User: A lysine on a loop of the bacterial alkylphosphonate utilization protein PhnA sits where the heavy and light chains of an antibody Fv meet in a modelled complex. What does the surface around it want from a binder?

The target is: MLRAFFYNGAHFPSQQDPIMSNTDDNDTRTVRDSNGNPLANGDSVQLIKDLKVKGTSVTLKRGTIAKNIRLTDDDEEIECNVEKVKGLVLKTAFLKKV

The starting Fv is: VH: EVQLVQSGAEVKKPGSSVKVSCKASGYTFFSYAISWVRQAPGQGLEWMGVIILQLNLINYAQKFQGRVTITADESTSTAYMELSSLRSEDTAVYYCARLPLVESPMGPYWGQGTLVTVSS VL: NFMLTQPHSVSESPGKTVTISCTRSSGSIGDNDVQWYQQRPGSAPTTVIYEDSNRSSGVPDRFSGSIDSSSNSASLTISGLKTEDEADYYCQSYDESAGVFVFGGGTKLTVL

Backbone model:
Amino acid sequence: MLRAFFYNGAHFPSQQDPIMSNTDDNDTRTVRDSNGNPLANGDSVQLIKDLKVKGTSVTLKRGTIAKNIRLTDDDEEIECNVEKVKGLVLKTAFLKKV
Amino acid sequence: EVQLVQSGAEVKKPGSSVKVSCKASGYTFFSYAISWVRQAPGQGLEWMGVIILQLNLINYAQKFQGRVTITADESTSTAYMELSSLRSEDTAVYYCARLPLVESPMGPYWGQGTLVTVSS
Amino acid sequence: NFMLTQPHSVSESPGKTVTISCTRSSGSIGDNDVQWYQQRPGSAPTTVIYEDSNRSSGVPDRFSGSIDSSSNSASLTISGLKTEDEADYYCQSYDESAGVFVFGGGTKLTVL
């Protein structure tokens, strides 16, 4: 729906074309943690809630840290290893950057 | 795009075995569980078992214990369900479904189904 | 293991609202999340609701899921019924102690 604009061109000469169109160039989507902080490949995150592995008695406890995360094409998730569980896909809403 | 593409329909004789494949694409195969579900003509959905590669875990419904074997080949992103000692009551459409491991932005995704007919 | 019980069939007129129940026989409905699947004749099931109340991508907001602890049940509610909603609907949950999945018996929705 809404497209992100690039702010970091503060020294960018204003191409103030009236954005009358869908002229936003390619949007850069930012994957964000539960507090709105940007996430990147290689970051560390912490679970902010317990996460039960569906259909099992295994629970990933709140406070567990995953290092060296990997972004996916979905800005609501990341992929990581948590304890013995490899390749786990987590909602960013359950994570905070550490 | 997530896809689960199952092998084609099969006609089998009583007493034989069938092995249905489910090839996954569009996601990291290792990161999700694969469940197998069947549906006899005019009947409801019946769970058969699940494989969760991250946990080295395979669970079967008690009804199928001893007759069903679920496996996966990570190198081809393919899950398999083999049902042995087939009877006419095993005539059904067999489905694979991809399941998230934990609370997730997306729910289960189903394969197209594989009709297995056991002729008497 | 627990059972999930659904009515065999429900029917309602276009434009009206229907609710399909899914009652858990033992333990709490809230212990594990509930999925709802839609299956049109001759087709594979598709997920309409997952994790109690989340709609799958592309599912209209007239579909909603809910949990009622007092009756130990989950419900799928479809408002503004359309003839294309005519299908079989299944609820599903997990029995974590047994490591198994549990399906309801299915409900045939007829839109008259």
């Amino acid at each position: 729906m809404l497209r992100a604009f690039f702010y970091n061109g503060a020294h960018f000469p204003s191409q103030q074309d009236p954005i009358m169109s869908n002229t936003d160039d390619n949007d850069t989507r930012t994957v964000r943690d539960s507090n709105g902080n940007p996430l990147a490949n290689g970051d560390s995150v912490q679970l902010i809630k317990d996460l039960k592995v569906k259909g099992t008695s295994v629970t990933l406890k709140r406070g567990t840290i995953a290092k060296n995360i990997r972004l996916t094409d979905d800005d609501e998730e990341i992929e990581c290893n948590v304890e013995k569980v490899k390749g786990l896909v987590l909602k960013t809403a359950f994570l905070k950057k550490v | 795009e997530v896809q689960l593409v199952q092998s084609g329909a099969e006609v089998k004789k009583p007493g034989s075995s069938v092995k249905v494949s489910c090839k996954a694409s569009g996601y990291t195969f290792f990161s999700y569980a694969i469940s197998w579900v069947r549906q006899a003509p005019g009947q409801g959905l019946e769970w058969m078992g699940v494989i969760i590669l991250q946990l080295n875990l395979i669970n079967y419904a008690q009804k199928f214990q001893g007759r069903v074997t679920i496996t996966a080949d990570e190198s081809t992103s393919t899950a398999y369900m083999e049902l042995s000692s087939l009877r006419s009551e095993d005539t059904a459409v067999y489905y694979c479904a991809r399941l998230p491991l934990v609370e997730s932005p997306m729910g289960p995704y189903w394969g197209q189904g594989t009709l297995v007919t056991v002729s008497s | 293991n627990f059972m999930l019980t659904q009515p065999h069939s429900v029917s309602e007129s276009p434009g009206k609202t229907v609710t399909i129940s899914c009652t858990r026989s033992s333990g709490s409905i809230g212990d594990n999340d509930v999925q709802w699947y839609q299956q049109r004749p001759g087709s594979a099931p598709t997920t309409v609701i997952y994790e109690d109340s989340n709609r799958s991508s592309g599912v209209p907001d007239r579909f909603s899921g809910s949990i009622d602890s007092s009756s130990n049940s989950a419900s799928l509610t479809i408002s503004g019924l359309k003839t294309e909603d005519e299908a079989d609907y299944y609820c599903q949950s997990y029995d974590e102690s047994a490591g198994v999945f549990v399906f309801g018996g299915g409900t045939k929705l007829t839109v008259l």

Expert: That is target Lys54, numbering sequentially along each chain, with no antibody scheme. Every structure and binding effect described here is a computational prediction, not a measurement. Each step is compared with the parent, the best design so far.

User: What does heavy-chain Leu101→Glu do in CDR-H3?

Expert: It is predicted to be severely damaging. Leucine rests against target Val53 and Leu88, and its backbone hydrogen-bonds to that of target Lys54. The variant has no reliable placement, plausibly because a charge is costly to bury among hydrophobic side chains.

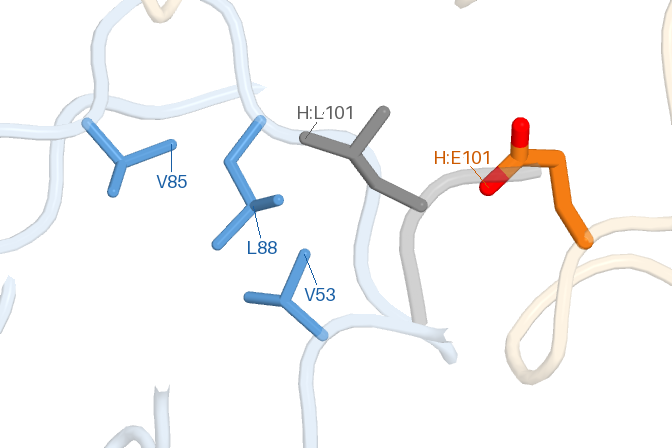
Heavy-chain Leu101→Glu on the parent's pose, with the old side chain gray, the new one orange, and target Val53, Val85 and Leu88 blue. Each close-up shows one of several predicted models, with close polar atoms joined by dashes; some don't hold up in repeat predictions, and the text doesn't count them.

User: And heavy-chain Gln54→Glu, in CDR-H2?

Expert: It ranks far lower. Glutamine leans on target Val85, whereas glutamate yields no dependable complex. Their shapes are similar, so the charge is the likely problem.

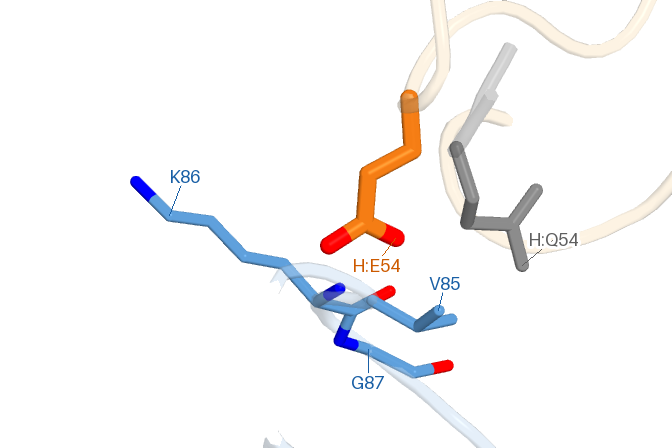
Heavy-chain Gln54→Glu on the parent's pose, beside target Val85, Lys86 and Gly87.

User: What about heavy-chain Ser104→Gln in CDR-H3?

Expert: This variant is predicted to bind more weakly. Serine only grazes target Lys91. Glutamine hydrogen-bonds to the backbone of target Val89, the Fv moves, and light-chain Glu51 gains a salt bridge to target Lys91. Those gains leave the decline unexplained.

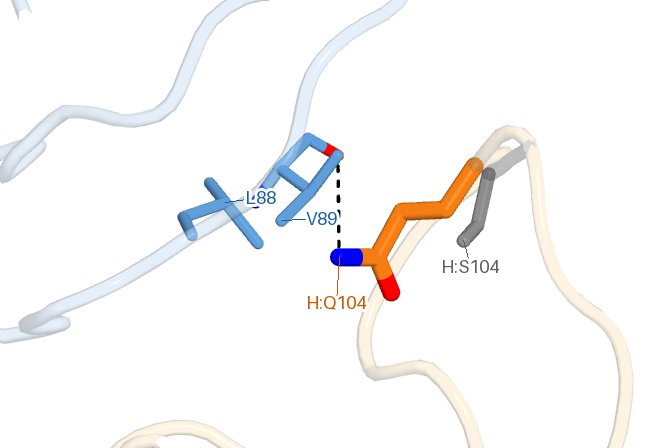
Heavy-chain Ser104→Gln in the new pose, near target Leu88 and Val89.

User: Next door, heavy-chain Glu103→Leu?

Expert: The prediction is strongly deleterious. Glutamate forms a salt bridge with target Lys49 and lies against target Phe94. With leucine no credible pose emerges, suggesting that hydrophobic contact cannot replace the charge pair.

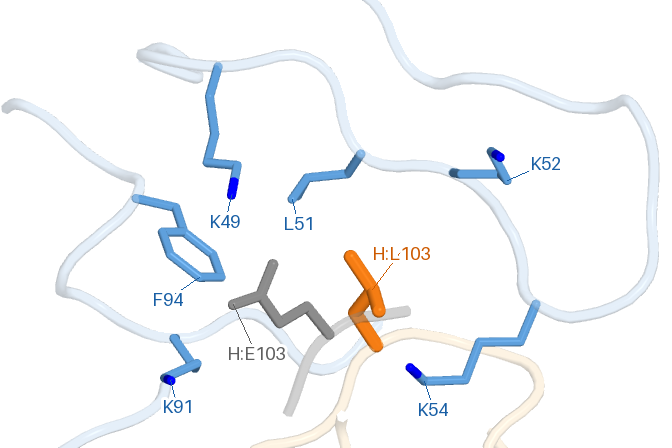
Heavy-chain Glu103→Leu on the parent's pose, with target residues including Lys49 and Phe94.

User: How does heavy-chain Val102→Thr fare?

Expert: It ranks far below the parent. This CDR-H3 valine nestles against target Leu51 and Val53, and the variant's placement is uncertain. Threonine is about the same size, so its hydroxyl probably suits this nonpolar patch poorly.

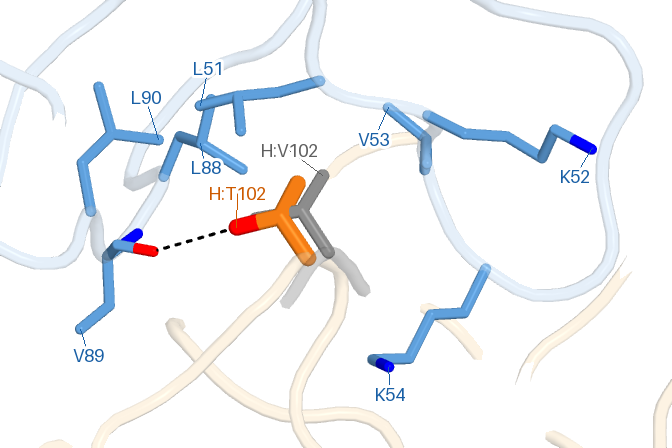
Heavy-chain Val102→Thr among target residues including Leu51, Val53 and Leu88.

User: In CDR-H1, heavy-chain Ser31→Lys?

Expert: Much weaker binding is predicted. Serine hydrogen-bonds to target Glu79 and the backbone of target Gly87. Lysine gives no trustworthy pose despite the nearby acid, perhaps because it is too long to reproduce those close bonds.

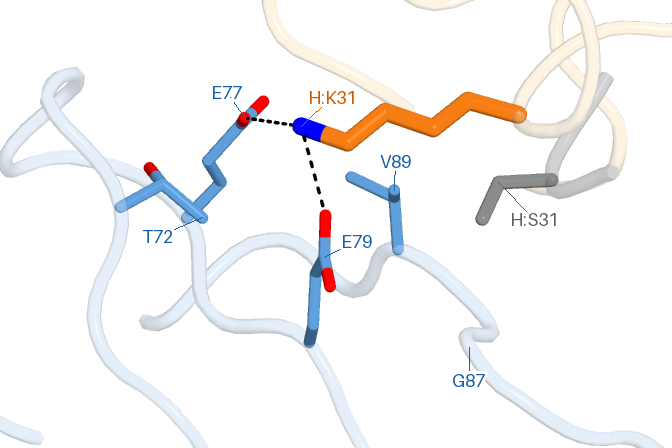
Heavy-chain Ser31→Lys, with target residues including Glu77, Glu79 and Gly87.

User: What happens with light-chain Glu51→Val in CDR-L2?

Expert: It is predicted to be highly deleterious. Glutamate makes a salt bridge with target Lys54. Valine cannot offset that charge, which may be why no convincing complex appears.

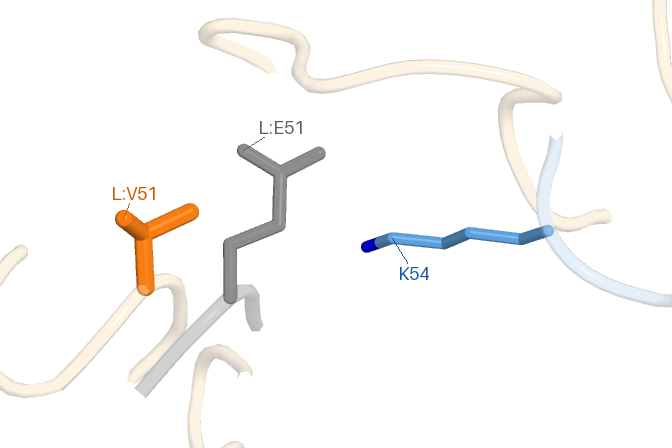
Light-chain Glu51→Val beside target Lys54.

User: And heavy-chain Ser31→Ala?

Expert: That ranks lower. The pose changes, and alanine merely brushes target Gly87, without serine's hydrogen bonds to it and to target Glu79. Small size alone seems insufficient without the hydroxyl.

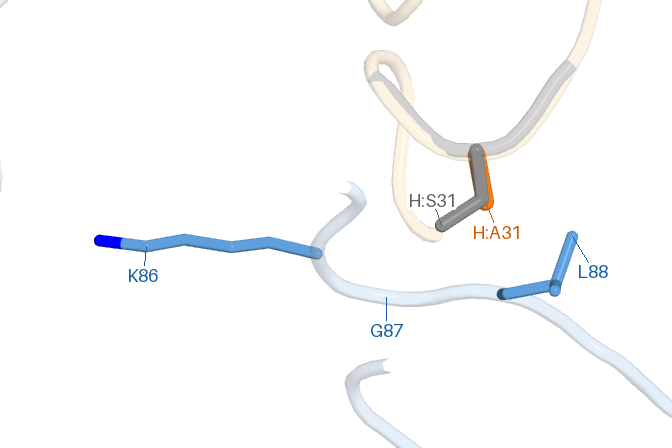
Heavy-chain Ser31→Ala in the new pose, near target Lys86, Gly87 and Leu88.

User: What of heavy-chain Met106→His in CDR-H3?

Expert: It is predicted to be beneficial, and the variant becomes the parent. Methionine has no consistent partner, while histidine touches target Asp17 and hydrogen-bonds to target Asp74. A polar ring plausibly suits these acids, although the Fv shifts and heavy-chain Leu101 loses contact with target Val53.

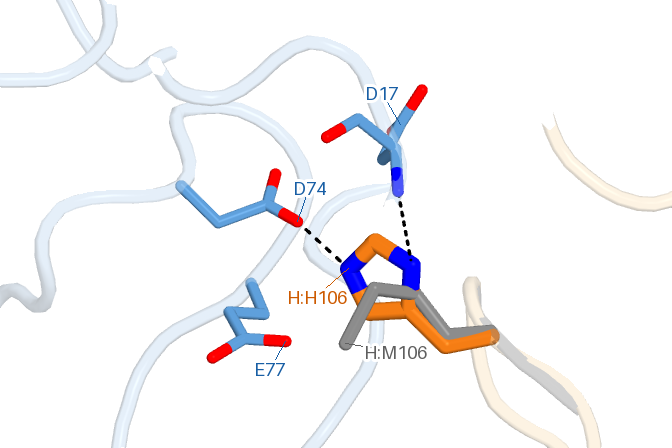
Heavy-chain Met106→His in the new pose, with target Asp17, Asp74 and Glu77.

User: In CDR-L1, light-chain Asp33→Ile?

Expert: This substitution is predicted to be damaging. Isoleucine still touches target Lys54 but gives up aspartate's salt bridge, the likely cost. As the pose adjusts, heavy-chain Leu101 regains target Val53, while heavy-chain Pro100 parts from target Lys54 and light-chain Glu96 from target Thr56.

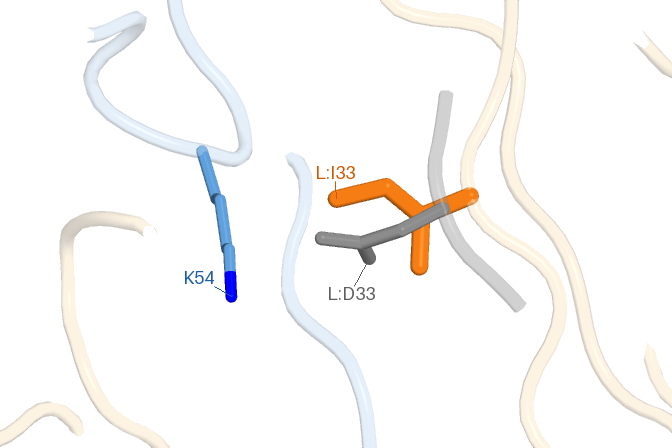
Light-chain Asp33→Ile beside target Lys54.

User: In the same loop, light-chain Asp31→Glu?

Expert: It is predicted to be neutral, so the parent stays. The Fv moves, but either residue hydrogen-bonds to target Lys52 through its own backbone, which probably makes side-chain length unimportant.

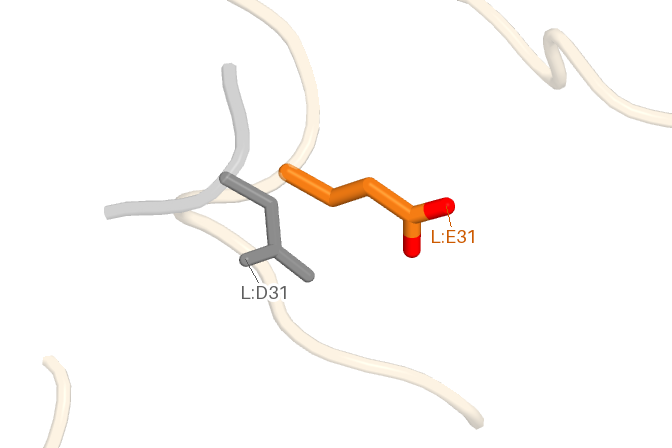
Light-chain Asp31→Glu, with no target residue near enough to draw.

User: And light-chain Asp31→Ser?

Expert: It ranks about level and is not kept. The backbone bond to target Lys52 survives another change of pose, so the charge here also appears dispensable.

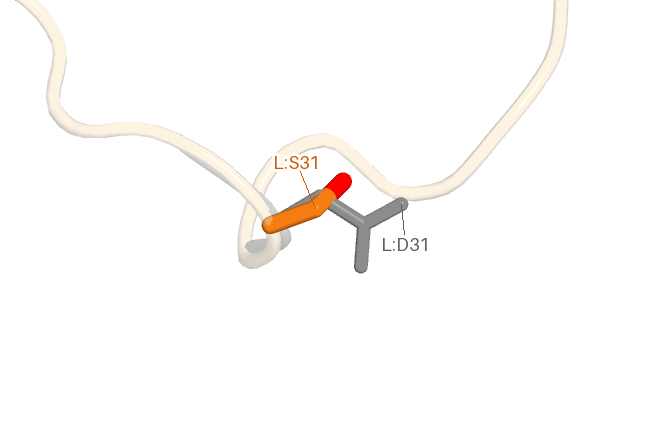
Light-chain Asp31→Ser in the new pose, with no target residue in drawing range.

User: What does heavy-chain Tyr109→Asp do?

Expert: Predicted binding is essentially unchanged, and tyrosine stays. The pose alters, but neither residue at this CDR-H3 position engages the target steadily, which fits the indifference.

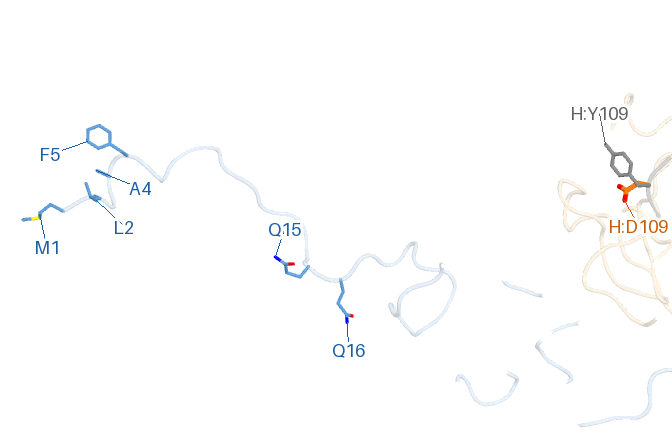
Heavy-chain Tyr109→Asp, with target residues including Met1, Phe5 and Gln16.

User: How about heavy-chain Pro105→Lys, also in CDR-H3?

Expert: This variant is predicted to bind more tightly and takes over as parent. Proline lies against target Glu76 and Lys91. In a shifted pose, lysine runs alongside target Asp74 and Glu77 and forms salt bridges with target Asp74 and Glu76. Matching this acidic patch apparently outweighs the loss of heavy-chain His106's hydrogen bond to target Asp74.

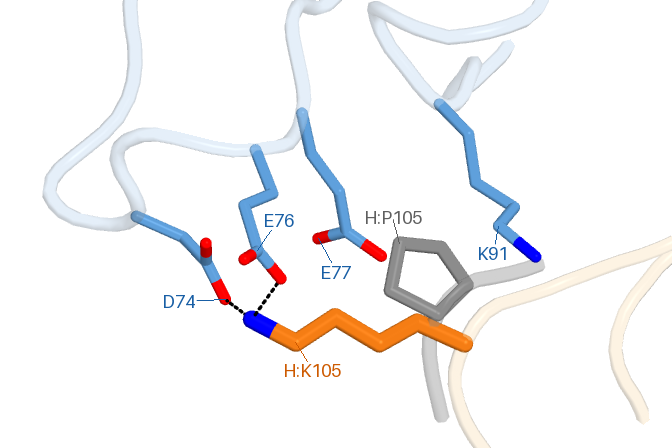
Heavy-chain Pro105→Lys with target Asp74, Glu76, Glu77 and Lys91.

User: In CDR-L3, light-chain Glu96→Asp?

Expert: It is predicted to be tolerated, with no clear gain, and is not carried forward. Aspartate stops packing against target Lys52 but keeps that salt bridge and the contact with target Thr56, which may be enough. It also hydrogen-bonds to the backbone of target Gly55, and heavy-chain Leu101 recovers target Val53.

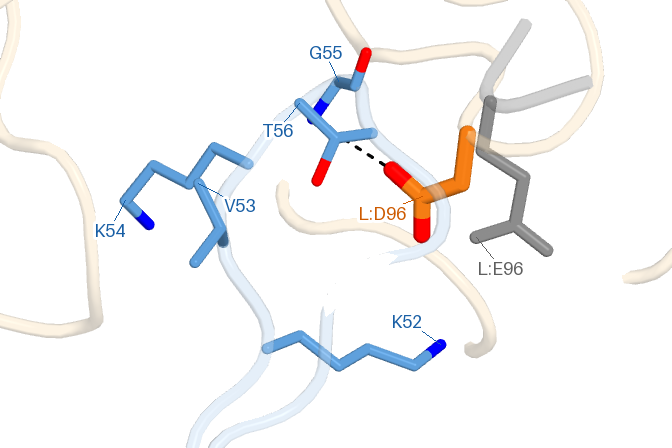
Light-chain Glu96→Asp along the target loop from Lys52 to Thr56.

User: And light-chain Tyr94→Asn, in that same CDR?

Expert: The step ranks about even, leaving the parent in place. Tyrosine covers target Lys54 and Gly55, while asparagine scarcely reaches the glycine. New contacts may compensate: light-chain Phe101 meets target Gly55, and heavy-chain Leu101 meets target Val53.

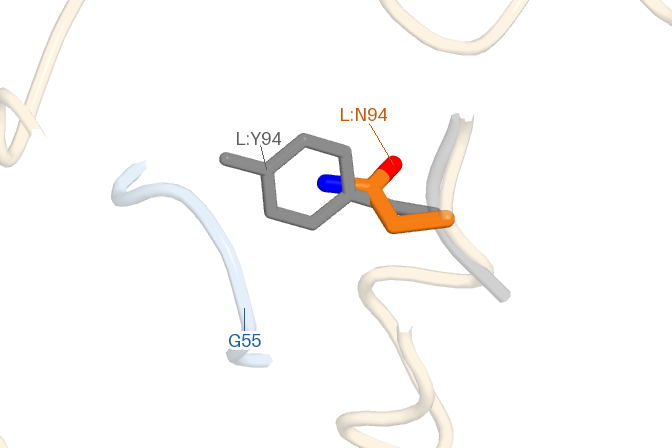
Light-chain Tyr94→Asn in the new pose, beside target Gly55.

User: What about light-chain Glu51→Tyr?

Expert: Weaker binding is predicted. Tyrosine only skims target Lys54, and as with valine, the missing salt bridge is the probable cause. The Fv resettles, bringing heavy-chain Asn59 to target Gly55 and heavy-chain Leu101 to target Val53. Meanwhile heavy-chain Gln54, heavy-chain Pro100 and light-chain Tyr94 lose target Val85, Lys54 and Gly55, respectively.

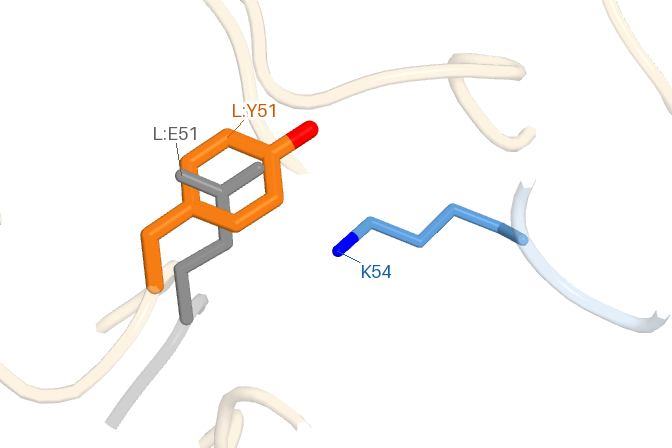
Light-chain Glu51→Tyr beside target Lys54.

User: And heavy-chain Gln54→Ser?

Expert: It is predicted to be advantageous and is kept. Glutamine's contact with target Val85 gives way to hydrogen bonds from serine's backbone and side chain to the backbone of target Lys86, while heavy-chain Leu55 takes up the valine. A short, uncharged side chain may let the loops approach more closely.

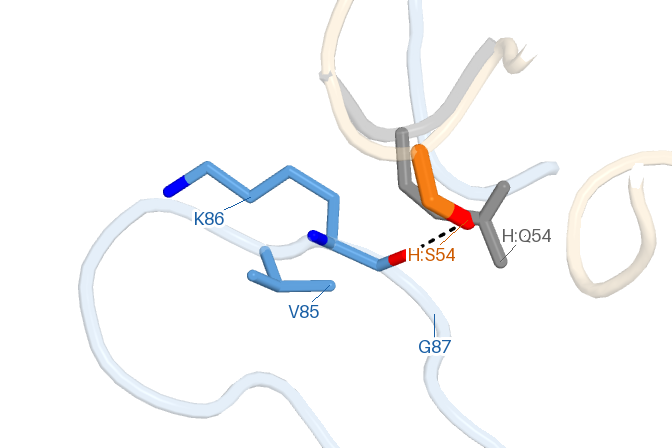
Heavy-chain Gln54→Ser in the new pose, with target Val85, Lys86 and Gly87.

User: Which design ranks highest overall?

Expert: The one with heavy-chain Gln54→Ser + Pro105→Lys + Met106→His. It ranks far higher than the start, and its interface is predicted with confidence.

Its sequence is: VH: EVQLVQSGAEVKKPGSSVKVSCKASGYTFFSYAISWVRQAPGQGLEWMGVIILSLNLINYAQKFQGRVTITADESTSTAYMELSSLRSEDTAVYYCARLPLVESKHGPYWGQGTLVTVSS VL: NFMLTQPHSVSESPGKTVTISCTRSSGSIGDNDVQWYQQRPGSAPTTVIYEDSNRSSGVPDRFSGSIDSSSNSASLTISGLKTEDEADYYCQSYDESAGVFVFGGGTKLTVL

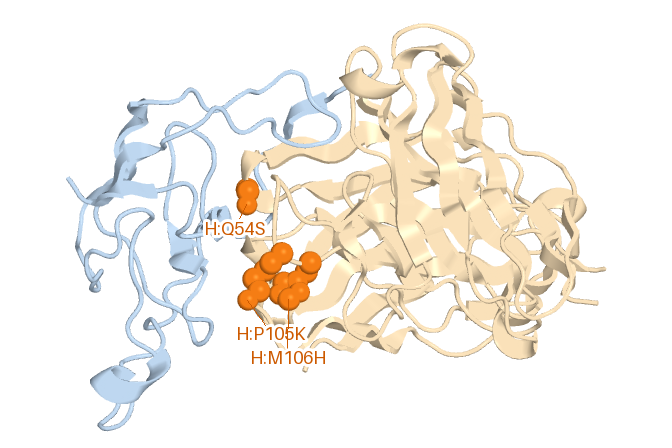
The whole complex, with PhnA pale blue, the Fv pale orange and the side chains that differ from the start as orange spheres.

User: So what does this target want from a binder?

Expert: The predictions favor a hydrophobic center ringed by complementary charges. Heavy-chain Leu101 and Val102 supply nonpolar side chains for target Leu51, Val53 and Leu88. Acids face the lysines: light-chain Asp33 and Glu51 at target Lys54, heavy-chain Glu103 at target Lys49, and either acid at light-chain position 96 for target Lys52. Near the acidic patch around target Asp74, they favor lysine at heavy-chain position 105 and histidine at 106. Serines at heavy-chain positions 31 and 54 suit the backbone of target Gly87 and Lys86.

Light-chain positions 31 and 94 and heavy-chain position 109 show some latitude. The predictions disfavor polar groups in the hydrophobic center, removing the acids that face target Lys49 and Lys54, losing the hydroxyl at heavy-chain position 31, and placing an acid at heavy-chain position 54.